Our starting design is an 89-residue minibinder, and it sits with two helices laid against its target, an N-acetyltransferase from Bacillales.

Here is the target: MTDIVREATIQDLEQVWQLLKTRGATDSKELAEERILKVIASDDHYLLIAEYEDTIAGYAWAQNYGPHLRSGQMLFRFHDLFVYEQYRHKGIAASLLNSIIHWAKQSGASWLQWNANPTSSSFYYKLGYKSSPEEEEGFPFFELDFTADNK

And here is the starting binder: GARALVDEANDMETQLEFRRFDLRFLPDPSEEQSDLIKQIARLEKMYMLTMGAYAASGGKDVAGLRKGVKDLRKDFDAFAAEHDAFMSQ

Computed backbone of the complex, before any changes:
């Protein structure tokens, strides 16, 4: 069976909390759920969940920071990508990332930007993404530039 | 408390993102611009290590969080002063 990637809804609140808790949420469920609800309700946030064999397996989160005041250029930031350990290596993370990129393009992004660390950087390199020169070894900065696509 | 420290670290990270973006709009690349981007990369690493260690402790290592945020604040303030001076030229 293939994974299904979709936007989170309020019906997913408990399961999104479990994903955040497992990833490493540091405050109460009640405070986290308040933030999750605000993110779900916001047109400037994109919170995706992945289902695998009818089970929630992972999530991704990105944000539209809106137009830069001086240039009108649209900055998008890719914040989070997480898949439960038992569901890794099944293409789920790539599906989540591809959906984030599609959303950014369709929403008029000039750039989609993110940072990686030693545990995540190889994933992006294996998919063919290029970083800026690694100013800090193992902590590359990635950017997709859509300005050539927006003629 | 710990929430205030997390909020402070997250605020600095957000500012680093916008300050990197501001440098991208400059018409002519320069050595000073490149040096500022290198400082941003170092500060982003400090942030990621601090917040990653705090999360790995299950939110228990507040002393480690406090030290990491203090170190990040100090270096961020020095960078921000340099960045502000550069942009005001």
């Amino acid at each position: 069976m293939t994974d299904i990637v979709r936007e989170a809804t309020i019906q997913d609140l408990e399961q999104v909390w479990q994903l955040l808790k497992t990833r490493g949420a540091t405050d109460s469920k009640e405070l986290a759920e308040e933030r999750i609800l605000k993110v779900i309700a916001s047109d400037d946030h994109y919170l995706l969940i992945a289902e695998y064999e009818d089970t929630i397996a992972g999530y991704a989160w990105a944000q539209n920071y809106g137009p830069h005041l001086r240039s009108g250029q649209m900055l998008f930031r890719f914040h989070d990508l997480f898949v439960y350990e038992q569901y890794r290596h099944k293409g789920i993370a790539a599906s989540l990332l591809n959906s984030i990129i599609h959303w950014a393009k369709q929403s008029g992004a000039s750039w989609l930007q993110w940072n990686a660390n030693p545990t995540s950087s190889s994933f992006y390199y294996k998919l063919g993404y290029k970083s800026s020169p690694e100013e800090e070894e193992g902590f590359p900065f990635f950017e997709l530039d859509f300005t050539a696509d927006n003629k | 408390g710990a929430r205030a420290l997390v909020d402070e670290a997250n605020d600095m990270e957000t500012q680093l993102e916008f300050r990197r973006f501001d440098l991208r709009f400059l018409p002519d690349p320069s050595e000073e611009q490149s040096d500022l981007i290198k400082q941003i990369a170092r500060l982003e690493k400090m942030y990621m290590l601090t917040m990653g260690a705090y999360a790995a402790s299950g939110g228990k290592d507040v002393a480690g969080l406090r030290k990491g945020v203090k170190d990040l604040r100090k270096d961020f303030d020095a960078f921000a002063a340099e960045h502000d001076a550069f942009m005001s030229q």

The binder's first helix crosses the target's strands, with E13 and E17 paired to target R77, and F18, R20, F21, R24 and F25 along a largely aromatic surface. The second helix faces mostly loops, where binder K45, M48 and L49 gather around target F139. Every structure and binding outcome here is a prediction, with no measurement behind it. We compare each mutant with the running best, which for now is the starting design.

If R20->L is introduced into the binder, binding is predicted to weaken sharply. This first-helix arginine lies against target F141, and with leucine no reliable bound arrangement emerges. Leucine is hydrophobic, but it may lack the reach or charge the site needs.

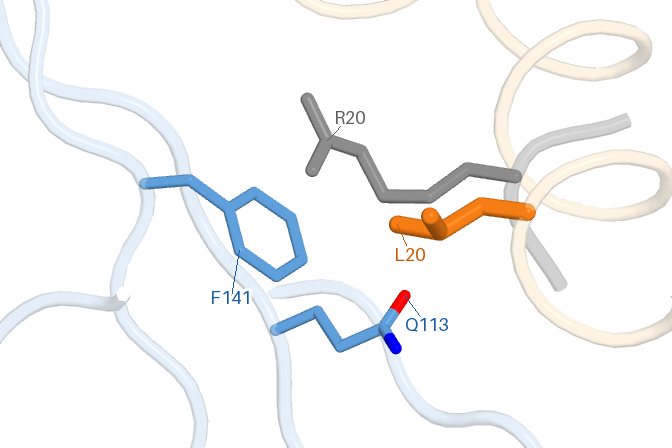
R20->L beside target Q113 and F141, with the old side chain gray, the new one orange and target residues blue. Here and below, any dashes link polar atoms that lie close in one sampled model; the text counts only contacts that most of the models share.

The predicted effect of M48->V on binding is negative. From the second helix, methionine stretches across target N115, A116, N117 and F139. Valine keeps only F139, so a short, branched side chain seems unable to span the patch.

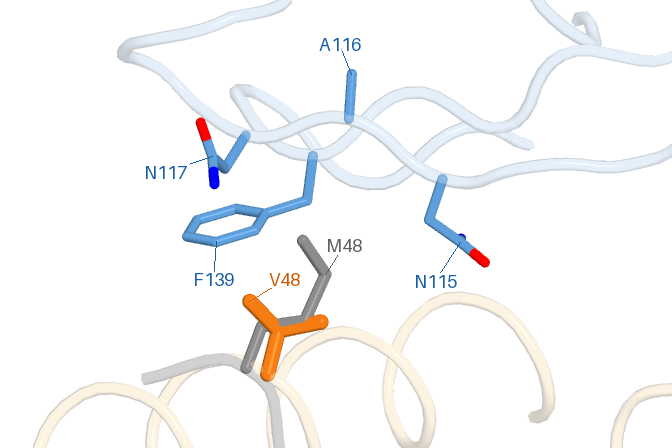
M48->V with target N115, A116, N117 and F139.

With L49->W in place, the binder is expected to underperform the running best. Leucine rests against target F139, whereas tryptophan only grazes it, perhaps because the large ring fits poorly. A new contact between binder K38 and target E134 does not make up the difference.

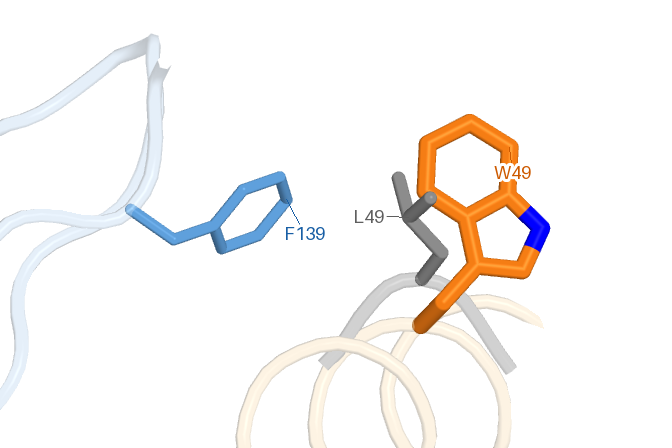
L49->W beside target F139.

The E44->N mutant, built from the running best, is predicted to be neither stronger nor weaker. The second-helix glutamate hydrogen-bonds to target N115, while asparagine simply lies against it. That bond appears to be worth little here, and we keep the glutamate.

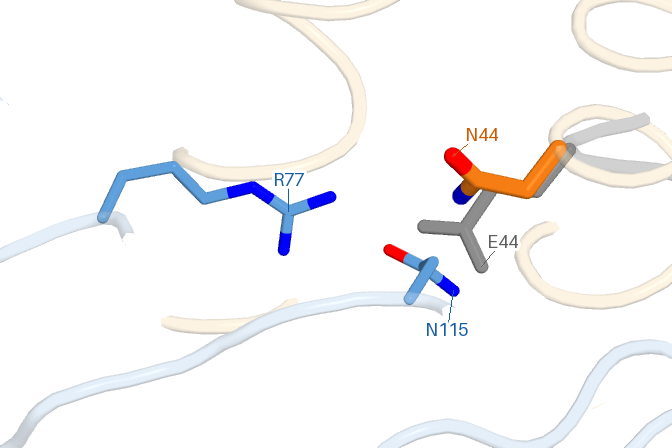
E44->N with target R77 and N115.

If we introduce M48->D, predicted binding falls steeply. Where methionine covers target N115 through N117 and F139, aspartate leaves us without a credible complex. It is short, as valine is, and probably adds the cost of burying a charge.

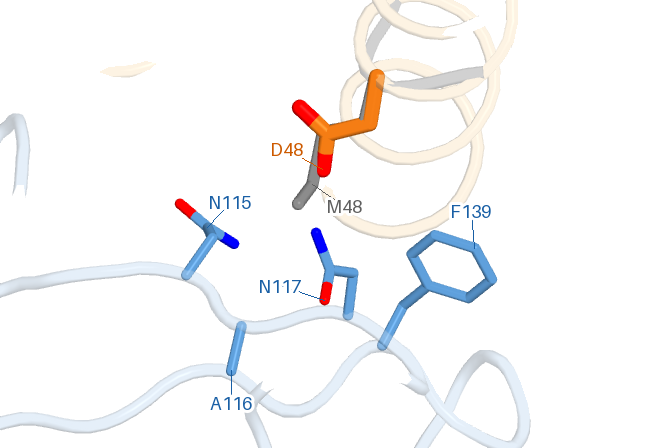
M48->D laid onto the earlier design's pose, with target N115, A116, N117 and F139.

The computed effect of L49->A is negative. Alanine gives up leucine's hold on target F139 and finds no stable partner, while binder E44 trades its hydrogen bond to target N115 for simple contact. Since both a larger and a smaller residue do worse, leucine looks well sized for this spot.

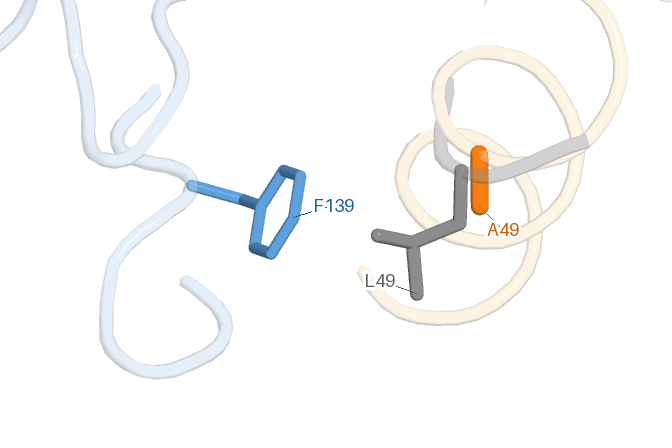
L49->A beside target F139.

With G59->N in place, the modelled binder underperforms the running best. This loop glycine only brushes target T26. Asparagine settles against T26 and hydrogen-bonds to the backbone of target A25, and binder V6 also reaches T26. Those gains don't explain the result, though the loop may need glycine's backbone freedom.

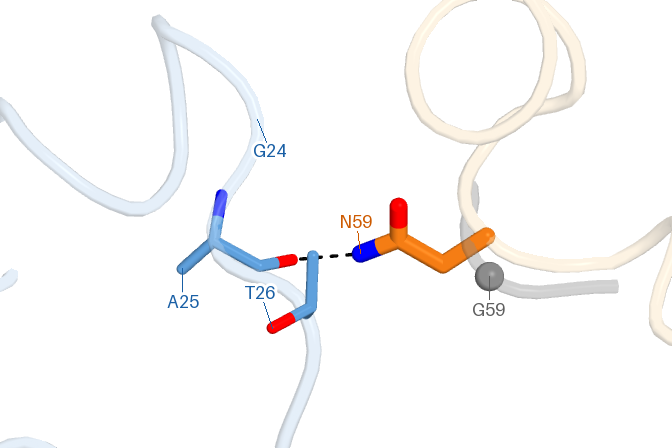
G59->N with target G24, A25 and T26.

The F25->M mutant is predicted to bind about as well as the running best. On the first helix, phenylalanine meets target Q73 and W111. Methionine keeps only Q73, and binder E44 loses its hydrogen bond to target N115. The ring seems dispensable, but nothing is gained, so F25 stays.

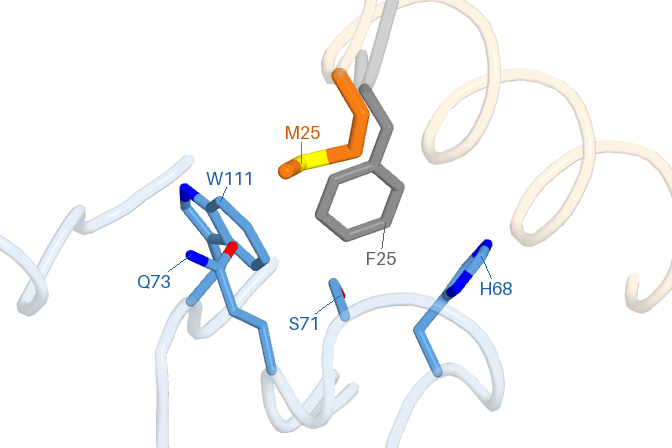
F25->M with target H68, S71, Q73 and W111.

If R24->I goes into the first helix, binding is expected to weaken. Arginine does two jobs, leaning on target W111 and forming a salt bridge with target E143. Isoleucine does only the first, and the hydrogen bond from binder E44 disappears too. We have seen that bond go without penalty, so the lost charge pair is the likelier cause.

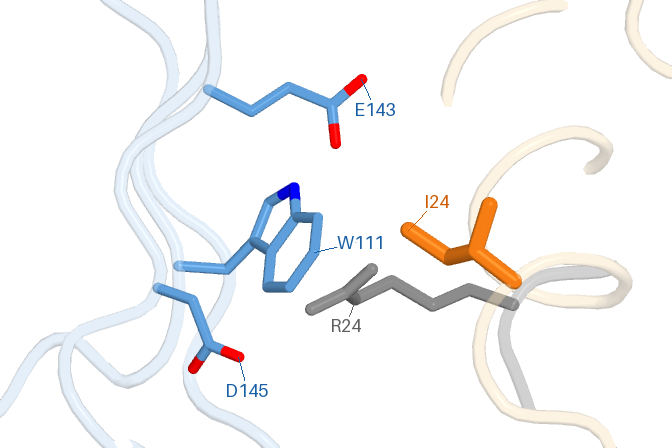
R24->I with target W111, E143 and D145.

The predicted effect of E44->A is neutral. Alanine cannot make glutamate's hydrogen bond to target N115 and hardly reaches that residue, which again suggests that the glutamate contributes little overall. The running best is unchanged.

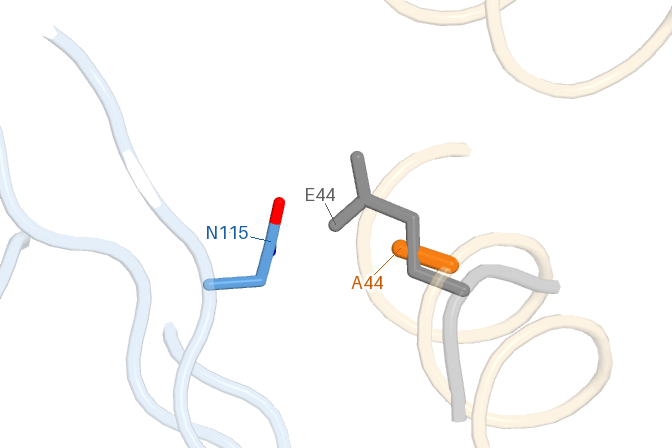
E44->A beside target N115.

With R20->Y in place, predicted binding falls far below the running best. Tyrosine might seem a natural partner for target F141, which the arginine contacts, yet the mutant cannot be placed on the target with any certainty. Neither a ring nor leucine substitutes, which points to arginine's flexible length, its charge, or both.

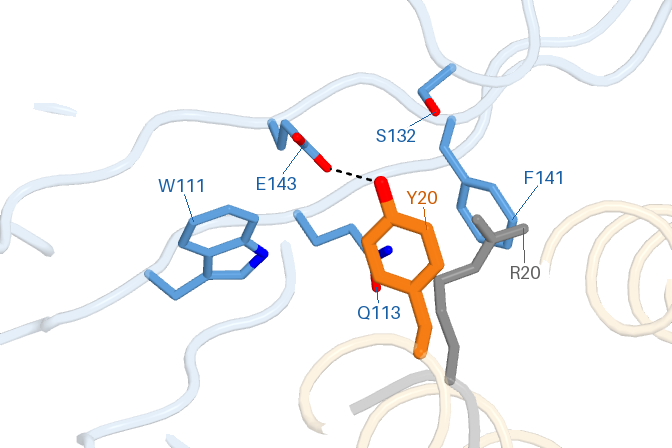
R20->Y with target W111, Q113, S132, F141 and E143.

The K45->M mutant is predicted to be by far the weaker binder. This second-helix lysine runs along target E136 and F139 and forms a salt bridge with E136. Methionine has a similar shape but yields no dependable complex, so the positive charge probably matters beside this acidic loop.

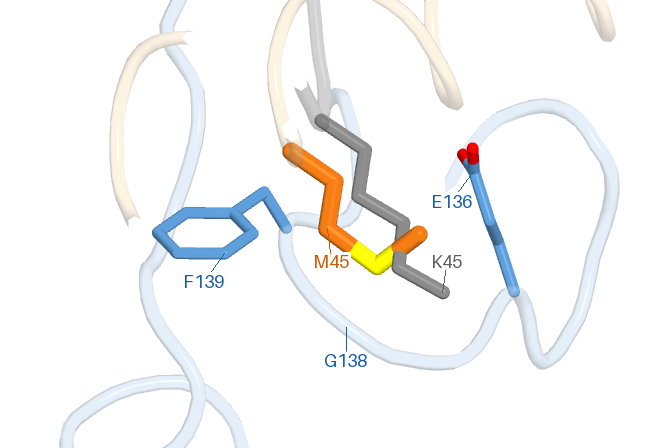
K45->M with target E136, G138 and F139.

If F21->A is introduced, binding is predicted to improve. The first-helix phenylalanine touches target H68, Q73, L75 and W111, while alanine only skims H68. Binder E44 also slips from hydrogen bonding into plain contact with target N115. The contacts don't account for the gain; possibly the ring crowds the interface. We carry A21 forward in the new running best.

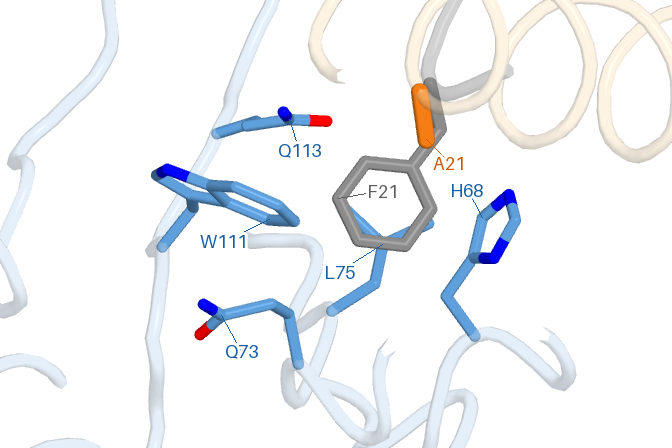
F21->A with target H68, Q73, L75, W111 and Q113.

On this background, the computed effect of E44->N is positive. Both side chains lie against target N115, so the visible differences are elsewhere. Binder E17 gains a hydrogen bond to target Q113, and binder R20 and A21 now meet target W111. Meanwhile binder F25 leaves target H68 and S71, and binder K38 leaves target E135. A replacement that was neutral before may now help the helices settle differently, with the bulky F21 gone. N44 joins the running best.

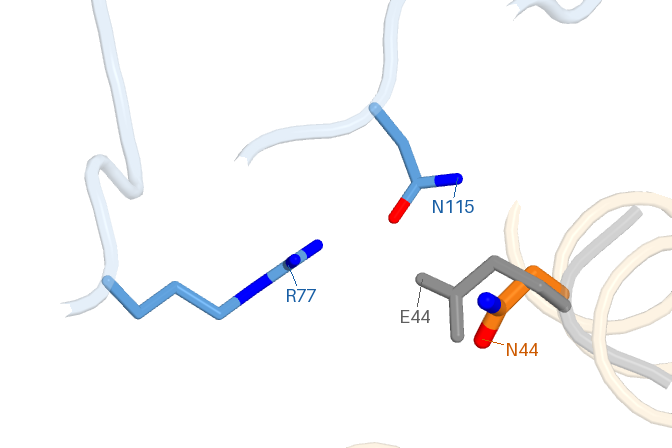
E44->N in the A21 binder, with target R77 and N115.

With E17->T in place, the binder is predicted to outperform the running best. The first-helix glutamate has a salt bridge with target R77 and a hydrogen bond to target Q113, and threonine exchanges both for contact with target Y65. Perhaps those polar interactions do not repay the cost of stripping water from the glutamate, especially with binder E13 available to pair with R77. We keep T17 as well.

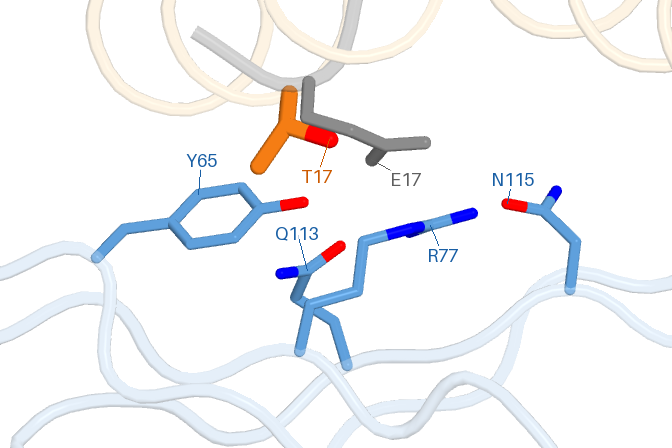
E17->T with target Y65, R77, Q113 and N115.

The K38->R mutant, built from that running best, is predicted to be neither stronger nor weaker. Either side chain extends from the second helix to rest on target E134, with the same charge, so the two look interchangeable. The lysine stays.

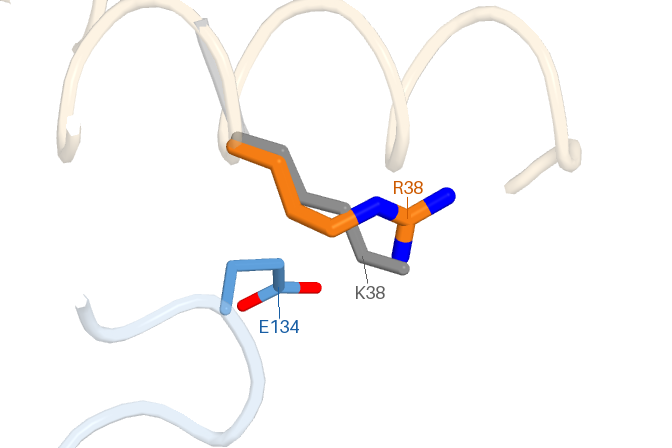
K38->R beside target E134.

If we introduce A41->S, predicted binding stays about the same. Serine preserves this second-helix contact with target E135 and adds a hydrogen bond to the backbone of target E134. That bond may merely replace one to water, and the serine is not carried forward.

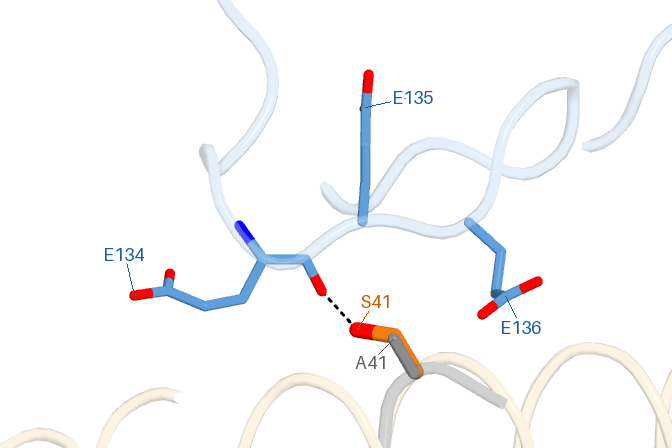
A41->S with target E134, E135 and E136.

The modelled effect of A55->S is neutral. Near the end of the second helix, alanine makes only glancing contact with target G24 and T26. Serine sits against G24 and hydrogen-bonds to its backbone, apparently for no net benefit, so the alanine remains.

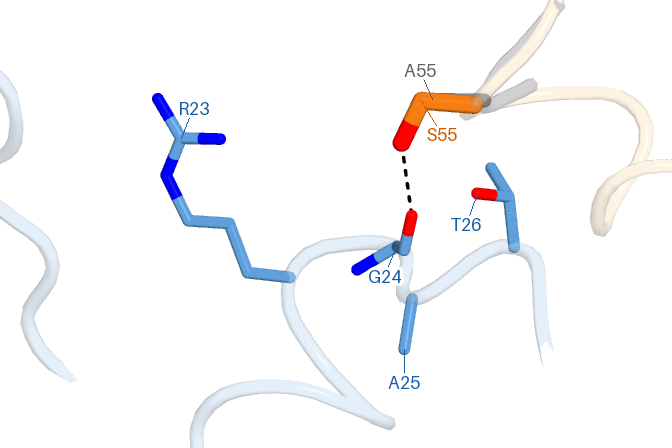
A55->S with target R23, G24, A25 and T26.

The best design overall therefore carries F21->A, E44->N and E17->T. It is predicted to bind far better than the start, and its interface is modelled with confidence.

Here is its sequence: GARALVDEANDMETQLTFRRADLRFLPDPSEEQSDLIKQIARLNKMYMLTMGAYAASGGKDVAGLRKGVKDLRKDFDAFAAEHDAFMSQ

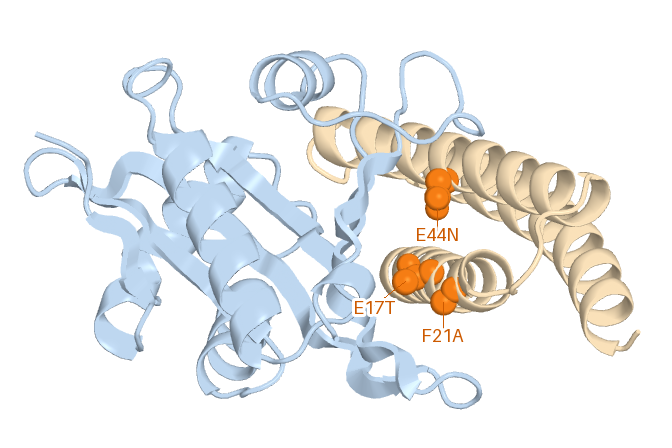
The whole final complex, with the target pale blue, the binder pale orange and the side chains that differ from the start as orange spheres.

So what does this target want from a binder? On the first helix, the predictions favor arginine at 20, against target W111 and F141, and at 24, where it touches W111 and pairs with target E143 and D145. They prefer alanine to phenylalanine at 21 and, in the later background, threonine to glutamate at 17, while 25 tolerates methionine. Binder E13 and D22 pair with target R77 and R70, and binder F18 covers target Y65 and L75, though no mutant tests these.

On the second helix, the predictions favor lysine at 45 beside target E136, a long, uncharged methionine at 48, and a medium-sized leucine at 49 against target F139. Asparagine helps at 44 once position 21 is small. They argue against swapping the positive residues at 20, 24 or 45 for hydrophobic ones, shortening or charging 48, resizing 49, or putting asparagine in place of the loop glycine at 59. And they give little reason to chase hydrogen bonds to the target's backbone, since none of those added here improves predicted binding.